Designing an antibody against a winged helix-turn-helix protein

The target was a winged helix-turn-helix domain-containing protein. Its binding site spanned a largely hydrophobic helical patch, a polar loop with neighboring strands, and the C-terminal tail.

Target sequence: MEFIKPRRKITYKERIQQIGELLNKYGEVSQIDLFKKWQITPHYIRTLLLYAKQVYTYAEYDEENGVLYIPERKQKGEASNE

Starting antibody Fv: VH: EVQLVESGGGLVQPKGSLKLSCATSGFTFSDHSSHWVRQAPGKDLEWVARIRPKANGYATYYAASVKDRITISRDDSQSMLYLEMNSLRSEDTAMYYCVRGSNYIRYRPLNFWGQGTTLTVSS VL: EIQMTQTTSSLSASLGDRVTISCRASQDIKYNVNWYQQQPDGAVKLLIYYAAFLRSGVPSRFSGSGSGTDYSLTITNLEQEDIATYFCQQNRGDLLTFGGGTKLEIK

A model of the two together, with the target as the first chain:
Amino acid sequence: MEFIKPRRKITYKERIQQIGELLNKYGEVSQIDLFKKWQITPHYIRTLLLYAKQVYTYAEYDEENGVLYIPERKQKGEASNE
Amino acid sequence: EVQLVESGGGLVQPKGSLKLSCATSGFTFSDHSSHWVRQAPGKDLEWVARIRPKANGYATYYAASVKDRITISRDDSQSMLYLEMNSLRSEDTAMYYCVRGSNYIRYRPLNFWGQGTTLTVSS
Amino acid sequence: EIQMTQTTSSLSASLGDRVTISCRASQDIKYNVNWYQQQPDGAVKLLIYYAAFLRSGVPSRFSGSGSGTDYSLTITNLEQEDIATYFCQQNRGDLLTFGGGTKLEIK
Repeated sequence: MEFIKPRRKITYKERIQQIGELLNKYGEVSQIDLFKKWQITPHYIRTLLLYAKQVYTYAEYDEENGVLYIPERKQKGEASNE
Repeated sequence: EVQLVESGGGLVQPKGSLKLSCATSGFTFSDHSSHWVRQAPGKDLEWVARIRPKANGYATYYAASVKDRITISRDDSQSMLYLEMNSLRSEDTAMYYCVRGSNYIRYRPLNFWGQGTTLTVSS
Repeated sequence: EIQMTQTTSSLSASLGDRVTISCRASQDIKYNVNWYQQQPDGAVKLLIYYAAFLRSGVPSRFSGSGSGTDYSLTITNLEQEDIATYFCQQNRGDLLTFGGGTKLEIK
């Protein structure tokens, strides 16, 4: 409810493209990463990640944890909360 | 099915020592951070300690109230978590929960809880 | 260390109601707050993490919101199983702390 709305002019297509860039650069992109980046609702982020999974067919989606990732590049260890 | 089963609680005299155990199953224990959380009778939940997985060097963290008296440790080969407690005081009387923390997935520090074991420090 | 305050220790509501439970941090925790449900028998489960993200399997009638130092948990369409004590907890730093809890009772 108190989440900051995204800046205007970022289109749905641009968000899917940016998700792909993050996915390819880091091997993964989480719902928390996108929340930090765009400060949009968790519901909208989930919609974007599910659609991105359809576009980037080499990736898998961990629905329980909200992470789109490339299976061969999955990292180990406890992640930072920074 | 994920399970965390605490044991080793009981009645201990002041300045005594005790080692709590937690047997885990149903998940890859070695991938997760692990925690102890306690709750004194009728009181709030209090986080006690964390130990991170091997990939993070088994780093440990302690609440200020228990630092230097308590040691968290783990045995990944047996999927066991431990809490060694020394110099026990009446304020250590509580239910002690074994708690699964996050693995690769961030922002989920306390995501599965055991049923707890009770430690009572007499007097 | 960061202190978490839940000023309402007890709350009564009717089935079907909407309730909101508040939590305040002693400093900006930048969404690093989680919400837990403790049932009367002592069982504890994670409901919400990072202020607003629902744990898988948690009913959508639960939601979290807030920013900075002020956060809240909202439950809509209250059901009998929601009788519990609700705790907020911060993990902004390496040392975790809980709020004092809010006991929810249904009339």

All structures and binding outcomes here were predicted by computer, not measured. Antibody residues carry HC (heavy chain) or LC (light chain) and are numbered sequentially along each chain; residues without a prefix belong to the target. Each step mutated the best design so far, called the template.

Step 1 tried HC R50->K in CDR-H2, where the arginine formed a salt bridge with E78 in the tail. Relative to the template, the variant was predicted to bind about the same, and it was not kept. Lysine preserved the bridge, suggesting that either positive side chain could serve.

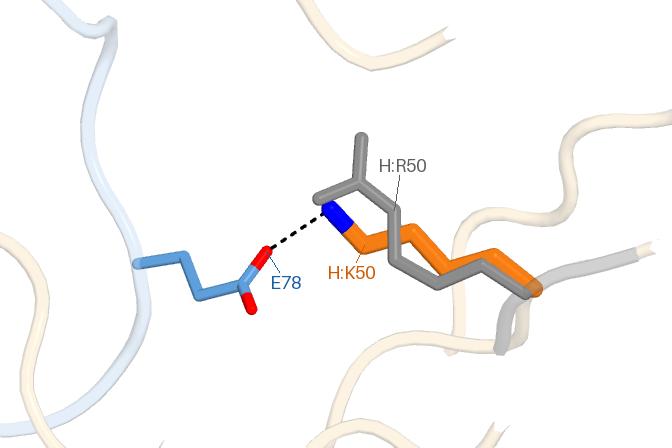
HC R50->K beside E78, with the old side chain gray, the new one orange and target residues blue. Throughout, dashed lines are the polar contacts of just the one model drawn; the text goes by what most predictions agree on, which may be fewer bonds.

Step 2 combined HC A55->R, LC Y49->R and LC R92->N. The framework tyrosine had hydrogen-bonded to Q31, while HC A55 grazed K76 and G77, and LC R92 grazed N81. Swapped into the template, these mutations impaired predicted binding and were dropped. The complex could not be modeled reliably, leaving the cause unclear.

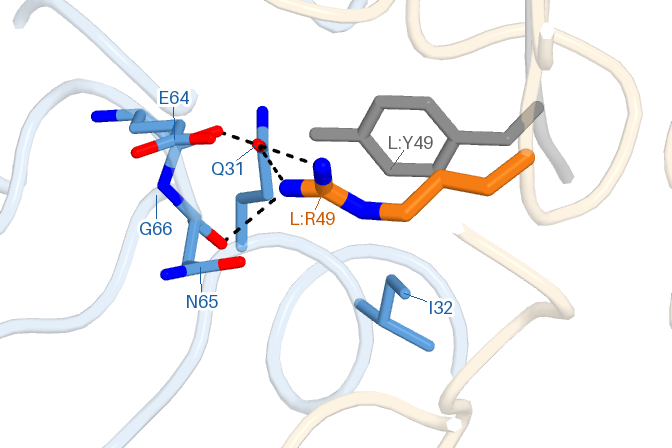
LC Y49->R near Q31, I32, E64 and N65.

Step 3 made HC R108->N, LC F53->Y and LC N91->H. HC R108 had engaged E64 and N65, LC F53 lay against the helical patch, and the LC N91 backbone hydrogen-bonded to N81. Against the target, the trio made for a far worse predicted binder. No dependable structure emerged to explain why, and the starting design remained the template.

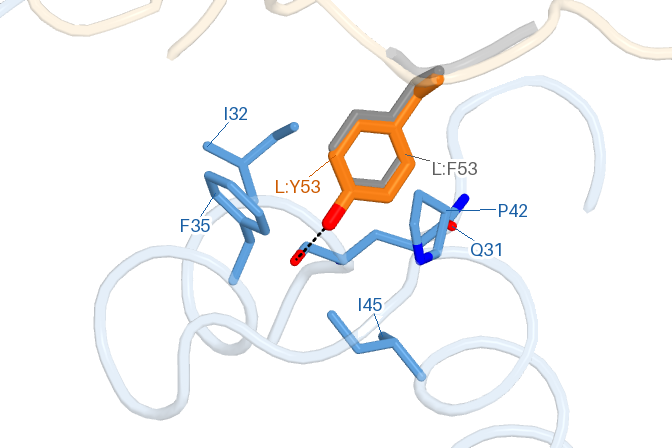
LC F53->Y among Q31, I32, F35, P42 and I45.

Step 4 tested LC Y50->D in CDR-L2, replacing a ring that rested on I32 and F35. The predicted outcome was essentially unchanged affinity, so the template stood. Aspartate kept I32 but lost F35. New contacts elsewhere, including a hydrogen bond from HC N111 to E64, may have compensated.

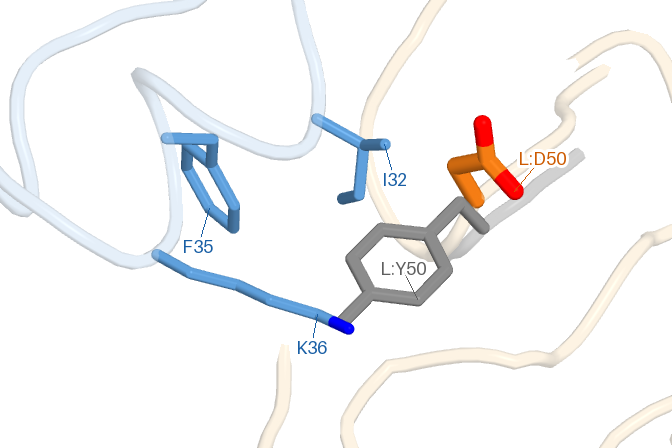
LC Y50->D beside I32, F35 and K36.

Step 5 introduced HC Y104->H in CDR-H3. The tyrosine had touched V67 and K74 and shared a backbone hydrogen bond with G77. According to the prediction, the variant bound better than the template, and it took over. Histidine settled against S30, N65 and V67, while HC N103 gained a hydrogen bond to N65 and HC I105 a backbone bond to A79. The smaller ring probably let the loop seat more favorably.

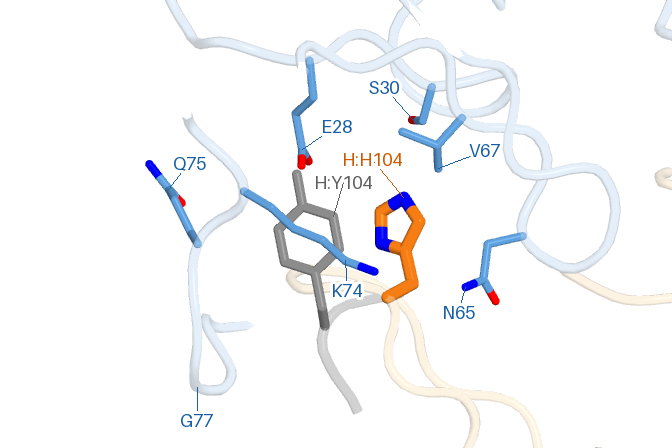
HC Y104->H with S30, N65, V67, K74 and G77.

Step 6 joined the reversal HC H104->Y to LC K30->H and LC N91->Y. The histidine had contacted S30, N65 and V67, LC N91 bonded to N81, and LC K30 had no lasting partner. When introduced together, the mutations weakened modeled binding and were discarded. LC Y91 leaned on N81, but HC Y104 only skimmed the target, consistent with histidine fitting better there.

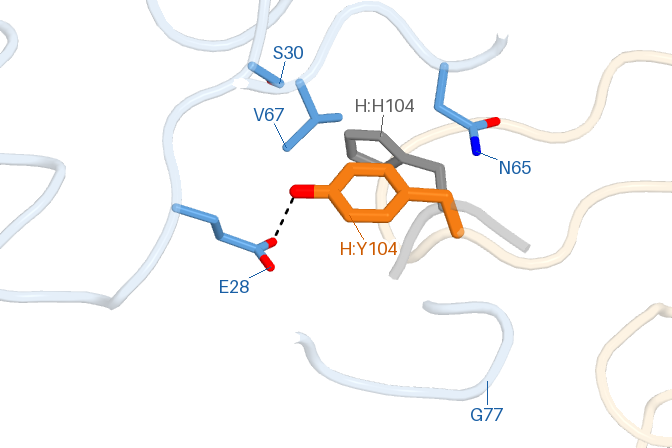
HC H104->Y near E28, S30, N65 and V67.

Step 7 altered CDR-H3 with HC R100->I, HC S102->D and HC Y107->M. The old residues had, respectively, formed a salt bridge with E64, brushed N65 and rested on I32. Relative to the template, predicted binding was far worse, and the set was rejected. Methionine still reached I32, but the E64 bridge vanished. Removing a positive charge and adding a negative one near an acidic loop plausibly hurt.

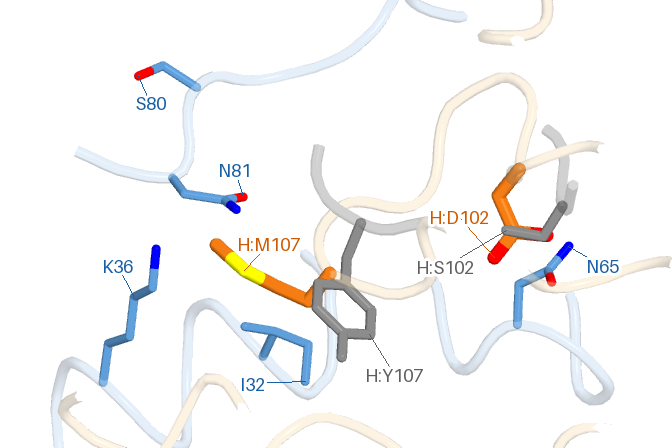
HC Y107->M and HC S102->D with I32, K36 and N65.

Step 8 paired HC N56->L with HC Y107->R. The asparagine had sat against G77 and E78, hydrogen-bonding to the latter's backbone, and the tyrosine touched I32. Swapped in, the pair sharply impaired predicted binding and was set aside. The binding geometry was too uncertain to interpret, although a leucine side chain could not have supplied that hydrogen bond.

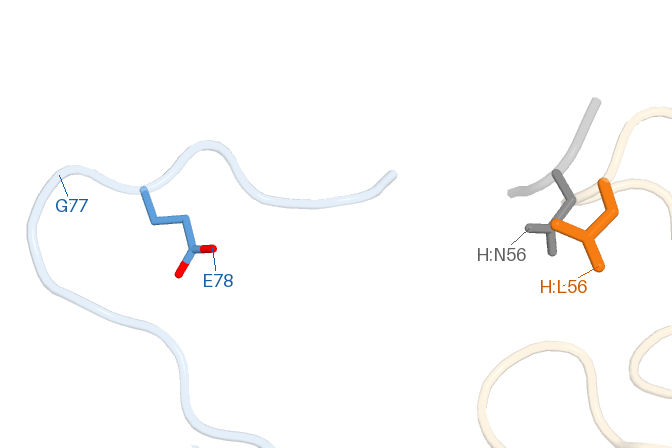
HC N56->L beside G77 and E78.

Step 9 tried HC S33->D and HC R108->K. The CDR-H1 serine had hydrogen-bonded to E78, and in this template the arginine formed a salt bridge with E78 and bonded to A79 and N81. The pair made for a much poorer predicted binder and was not kept. Aspartate lost steady contact, and lysine merely grazed A79. Repulsion from E78 and loss of arginine's branched hydrogen-bonding group could both have contributed.

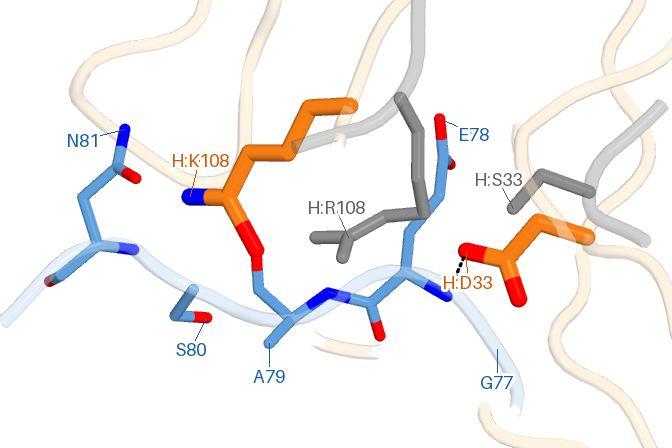
HC R108->K and HC S33->D near E78, A79 and N81.

Step 10 combined HC I105->R, HC R106->Y and LC K30->Y. HC I105 had shared a backbone bond with A79, HC R106 formed salt bridges with E28 and D33, and LC K30 made no stable contact. The predicted outcome was a gain of affinity, and all three entered the template. HC R105 retained the A79 bond and added hydrogen bonds to Q75 and the backbones of K76 and G77. HC Y106 lay against A79, while LC Y30 stayed unengaged. Arginine's reach along the tail offered a likely explanation, though it was not tested alone.

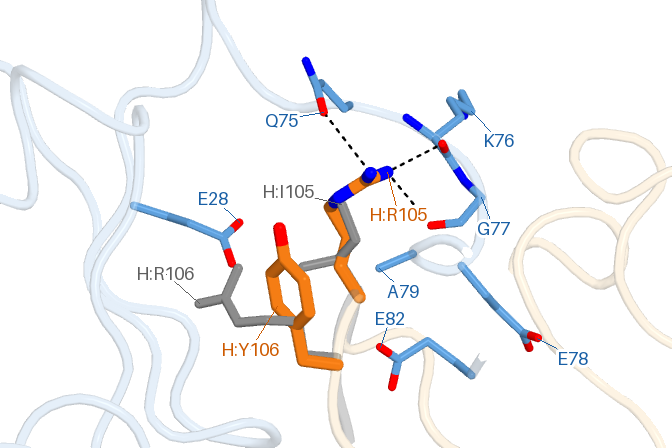
HC I105->R and HC R106->Y with E28, Q75, K76, G77 and A79.

Step 11 made HC D31->Y, HC R100->H and HC R105->Q. The first two had formed salt bridges with K76 and E64, respectively, and the third held the tail. According to the prediction, this variant bound far worse, so the template stayed. HC Y31 touched K74 and K76, HC H100 disengaged, and HC Q105 kept only its backbone bond. The new packing apparently could not replace the lost polar contacts.

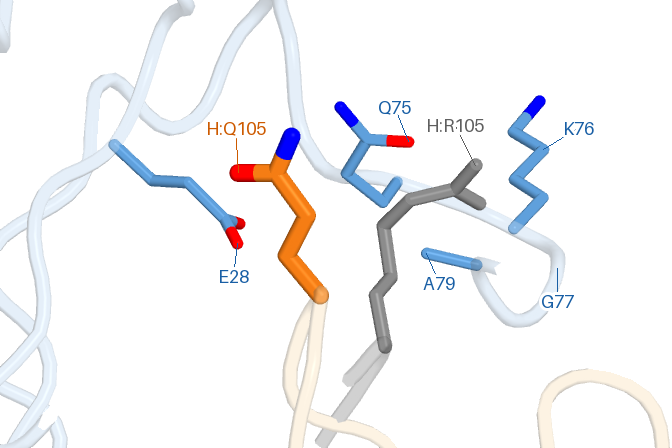
HC R105->Q near Q75, K76, G77 and A79.

Step 12 tested HC H104->S with HC N111->K. The histidine had rested on N65 and V67, and the asparagine hydrogen-bonded to E64. When introduced, the pair reduced predicted binding and was dropped. Lysine made a salt bridge with E64 and serine a backbone bond with A79, but the V67 contact disappeared, as did the bonds from HC R105 to K76 and G77. Those losses may have outweighed the gains.

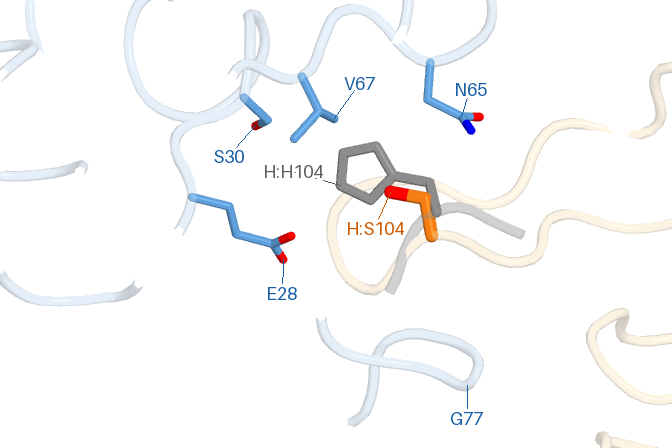
HC H104->S among E28, S30, N65, V67 and G77.

Step 13 paired HC R108->Y with LC Y49->A. The arginine had formed a salt bridge with E78, while the tyrosine lightly touched Q31 and the loop around N65. Relative to the template, the variant was expected to bind worse and was rejected. The antibody shifted, with HC Y108 meeting Q31, I32 and N65, and LC A49 holding nothing steadily. Losing a positive partner for E78 was one likely cost.

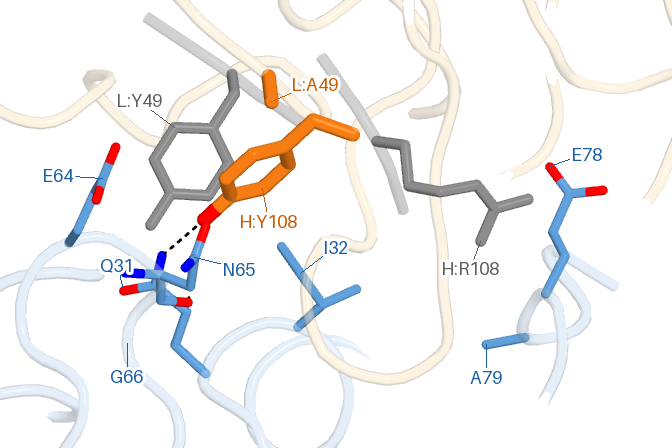
HC R108->Y and LC Y49->A with Q31, I32, N65 and E78.

Step 14 introduced HC D31->T, HC N111->T and LC L54->D. HC D31 had paired with K76 and HC N111 with E64, while LC L54 had no regular partner. Swapped into the template, the set impaired computed binding and was not retained. HC T31 lost K76, HC T111 only brushed E64, and LC D54 remained unengaged. Threonine may have been too short to maintain those polar links.

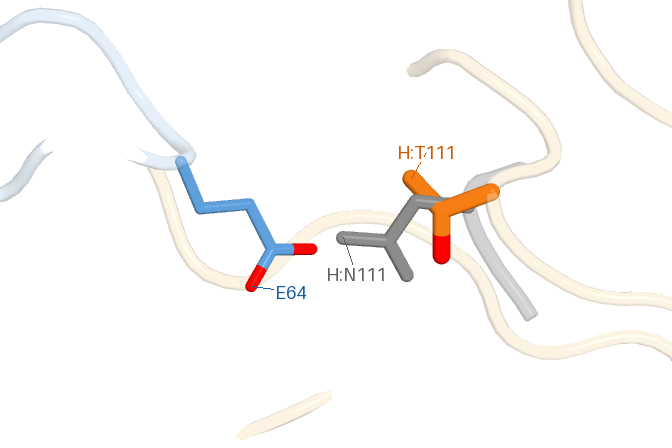
HC N111->T beside E64.

Step 15 tried LC Y50->E, replacing the ring that covered I32 and F35. This made for a far worse predicted binder, leaving the template unchanged. Glutamate kept only I32, and LC F53 lost I45. Aspartate had also given up F35 in step 4 without a clear penalty, so that loss alone did not explain the result. The longer side chain or the changed template may have mattered.

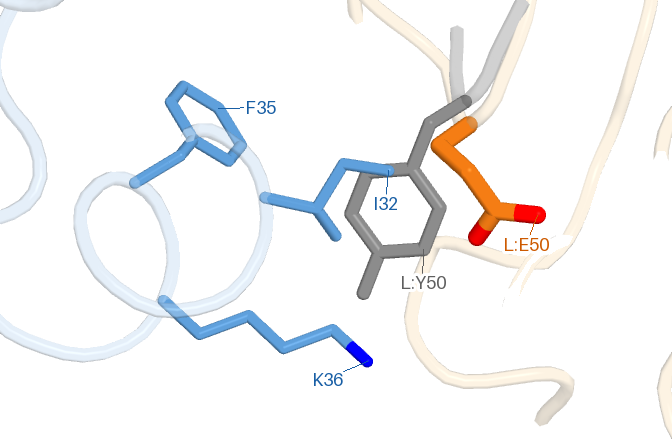
LC Y50->E near I32, F35 and K36.

Step 16 tested HC N56->Y, where asparagine had touched E78 and bonded to its backbone. The predicted outcome was a large loss of affinity, and the mutation was discarded. Tyrosine bonded to the backbones of E78, A79 and S80, but HC R50 lost its E78 salt bridge and HC R105 its Q75 bond. The bulky ring probably gained its contacts by disturbing those of its neighbors.

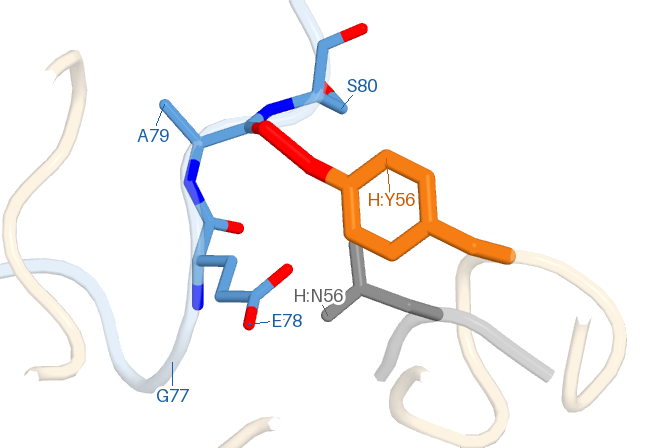
HC N56->Y with G77, E78, A79 and S80.

Step 17 combined LC A52->V and LC G93->S. The alanine had just reached P42, and the glycine had no steady contact. According to the prediction, the variant bound better, and it became the template. Valine nestled against F35 and P42, while serine found no lasting partner. Fuller coverage of the hydrophobic patch was the likelier cause, although neither mutation was tested separately.

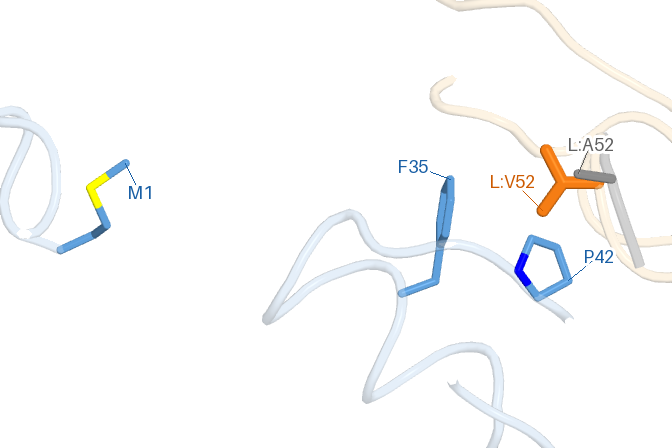
LC A52->V beside M1, F35 and P42.

Step 18 made LC F53->Y alone. The phenylalanine had fitted against Q31, I32, F35, P42 and I45. When introduced into this binder, the mutation severely impaired predicted binding and was dropped. Tyrosine gained a hydrogen bond to the Q31 backbone but lost I45, and LC R55 lost a salt bridge with E64. The hydroxyl probably suited this nonpolar spot poorly, which may also have contributed in step 3.

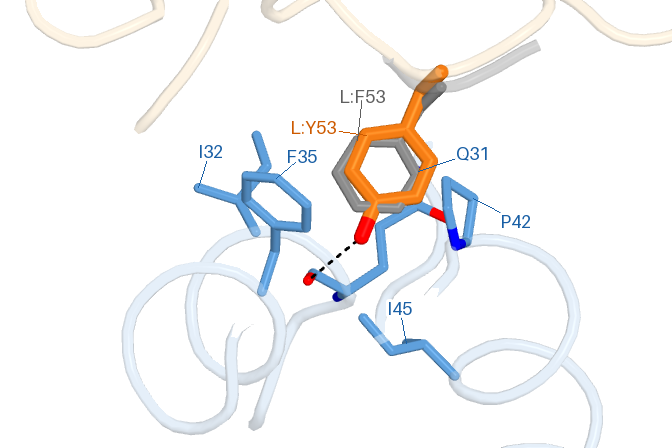
LC F53->Y against Q31, I32, F35, P42 and I45.

The best design came from step 17 and was predicted to bind far better than the start. It carried HC Y104->H, HC I105->R, HC R106->Y, LC K30->Y, LC A52->V and LC G93->S.

Final sequence: VH: EVQLVESGGGLVQPKGSLKLSCATSGFTFSDHSSHWVRQAPGKDLEWVARIRPKANGYATYYAASVKDRITISRDDSQSMLYLEMNSLRSEDTAMYYCVRGSNHRYYRPLNFWGQGTTLTVSS VL: EIQMTQTTSSLSASLGDRVTISCRASQDIYYNVNWYQQQPDGAVKLLIYYAVFLRSGVPSRFSGSGSGTDYSLTITNLEQEDIATYFCQQNRSDLLTFGGGTKLEIK

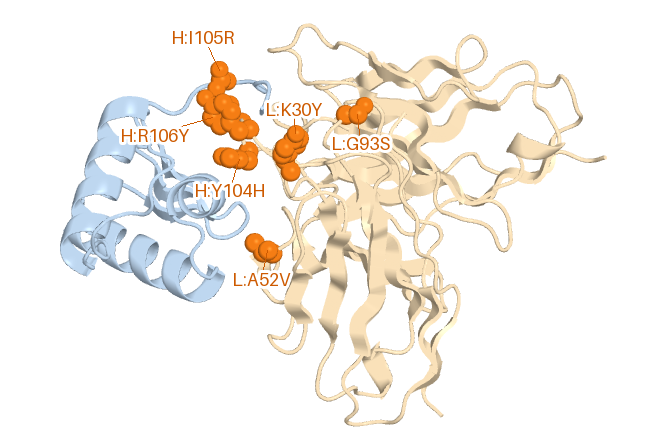
The final complex, with the target pale blue, the antibody pale orange and side chains that differ from the start as orange spheres.

Overall, the predictions favored a polar, positively charged grip on the target's tail. HC R50, HC R52 and HC R108 supplied salt bridges to E78, with lysine tolerated at HC position 50, while the compact HC S33 and HC N56 supplied hydrogen bonds. In CDR-H3, the preferred arrangement put HC H104 against N65 and V67, and the long HC R105 along the tail beside the aromatic HC Y106. Variants that gave up the HC R100 bridge to E64 or the HC D31 bridge to K76 fared worse, though always with other mutations present.

On the helical patch, the predictions favored hydrophobic coverage by LC Y50, LC V52 and LC F53. The clearest things to avoid were a bulky ring in place of HC N56, a hydroxyl on LC F53 and glutamate in place of LC Y50. A new hydrogen bond was no guarantee of better predicted binding when it came at the expense of existing salt bridges or packing.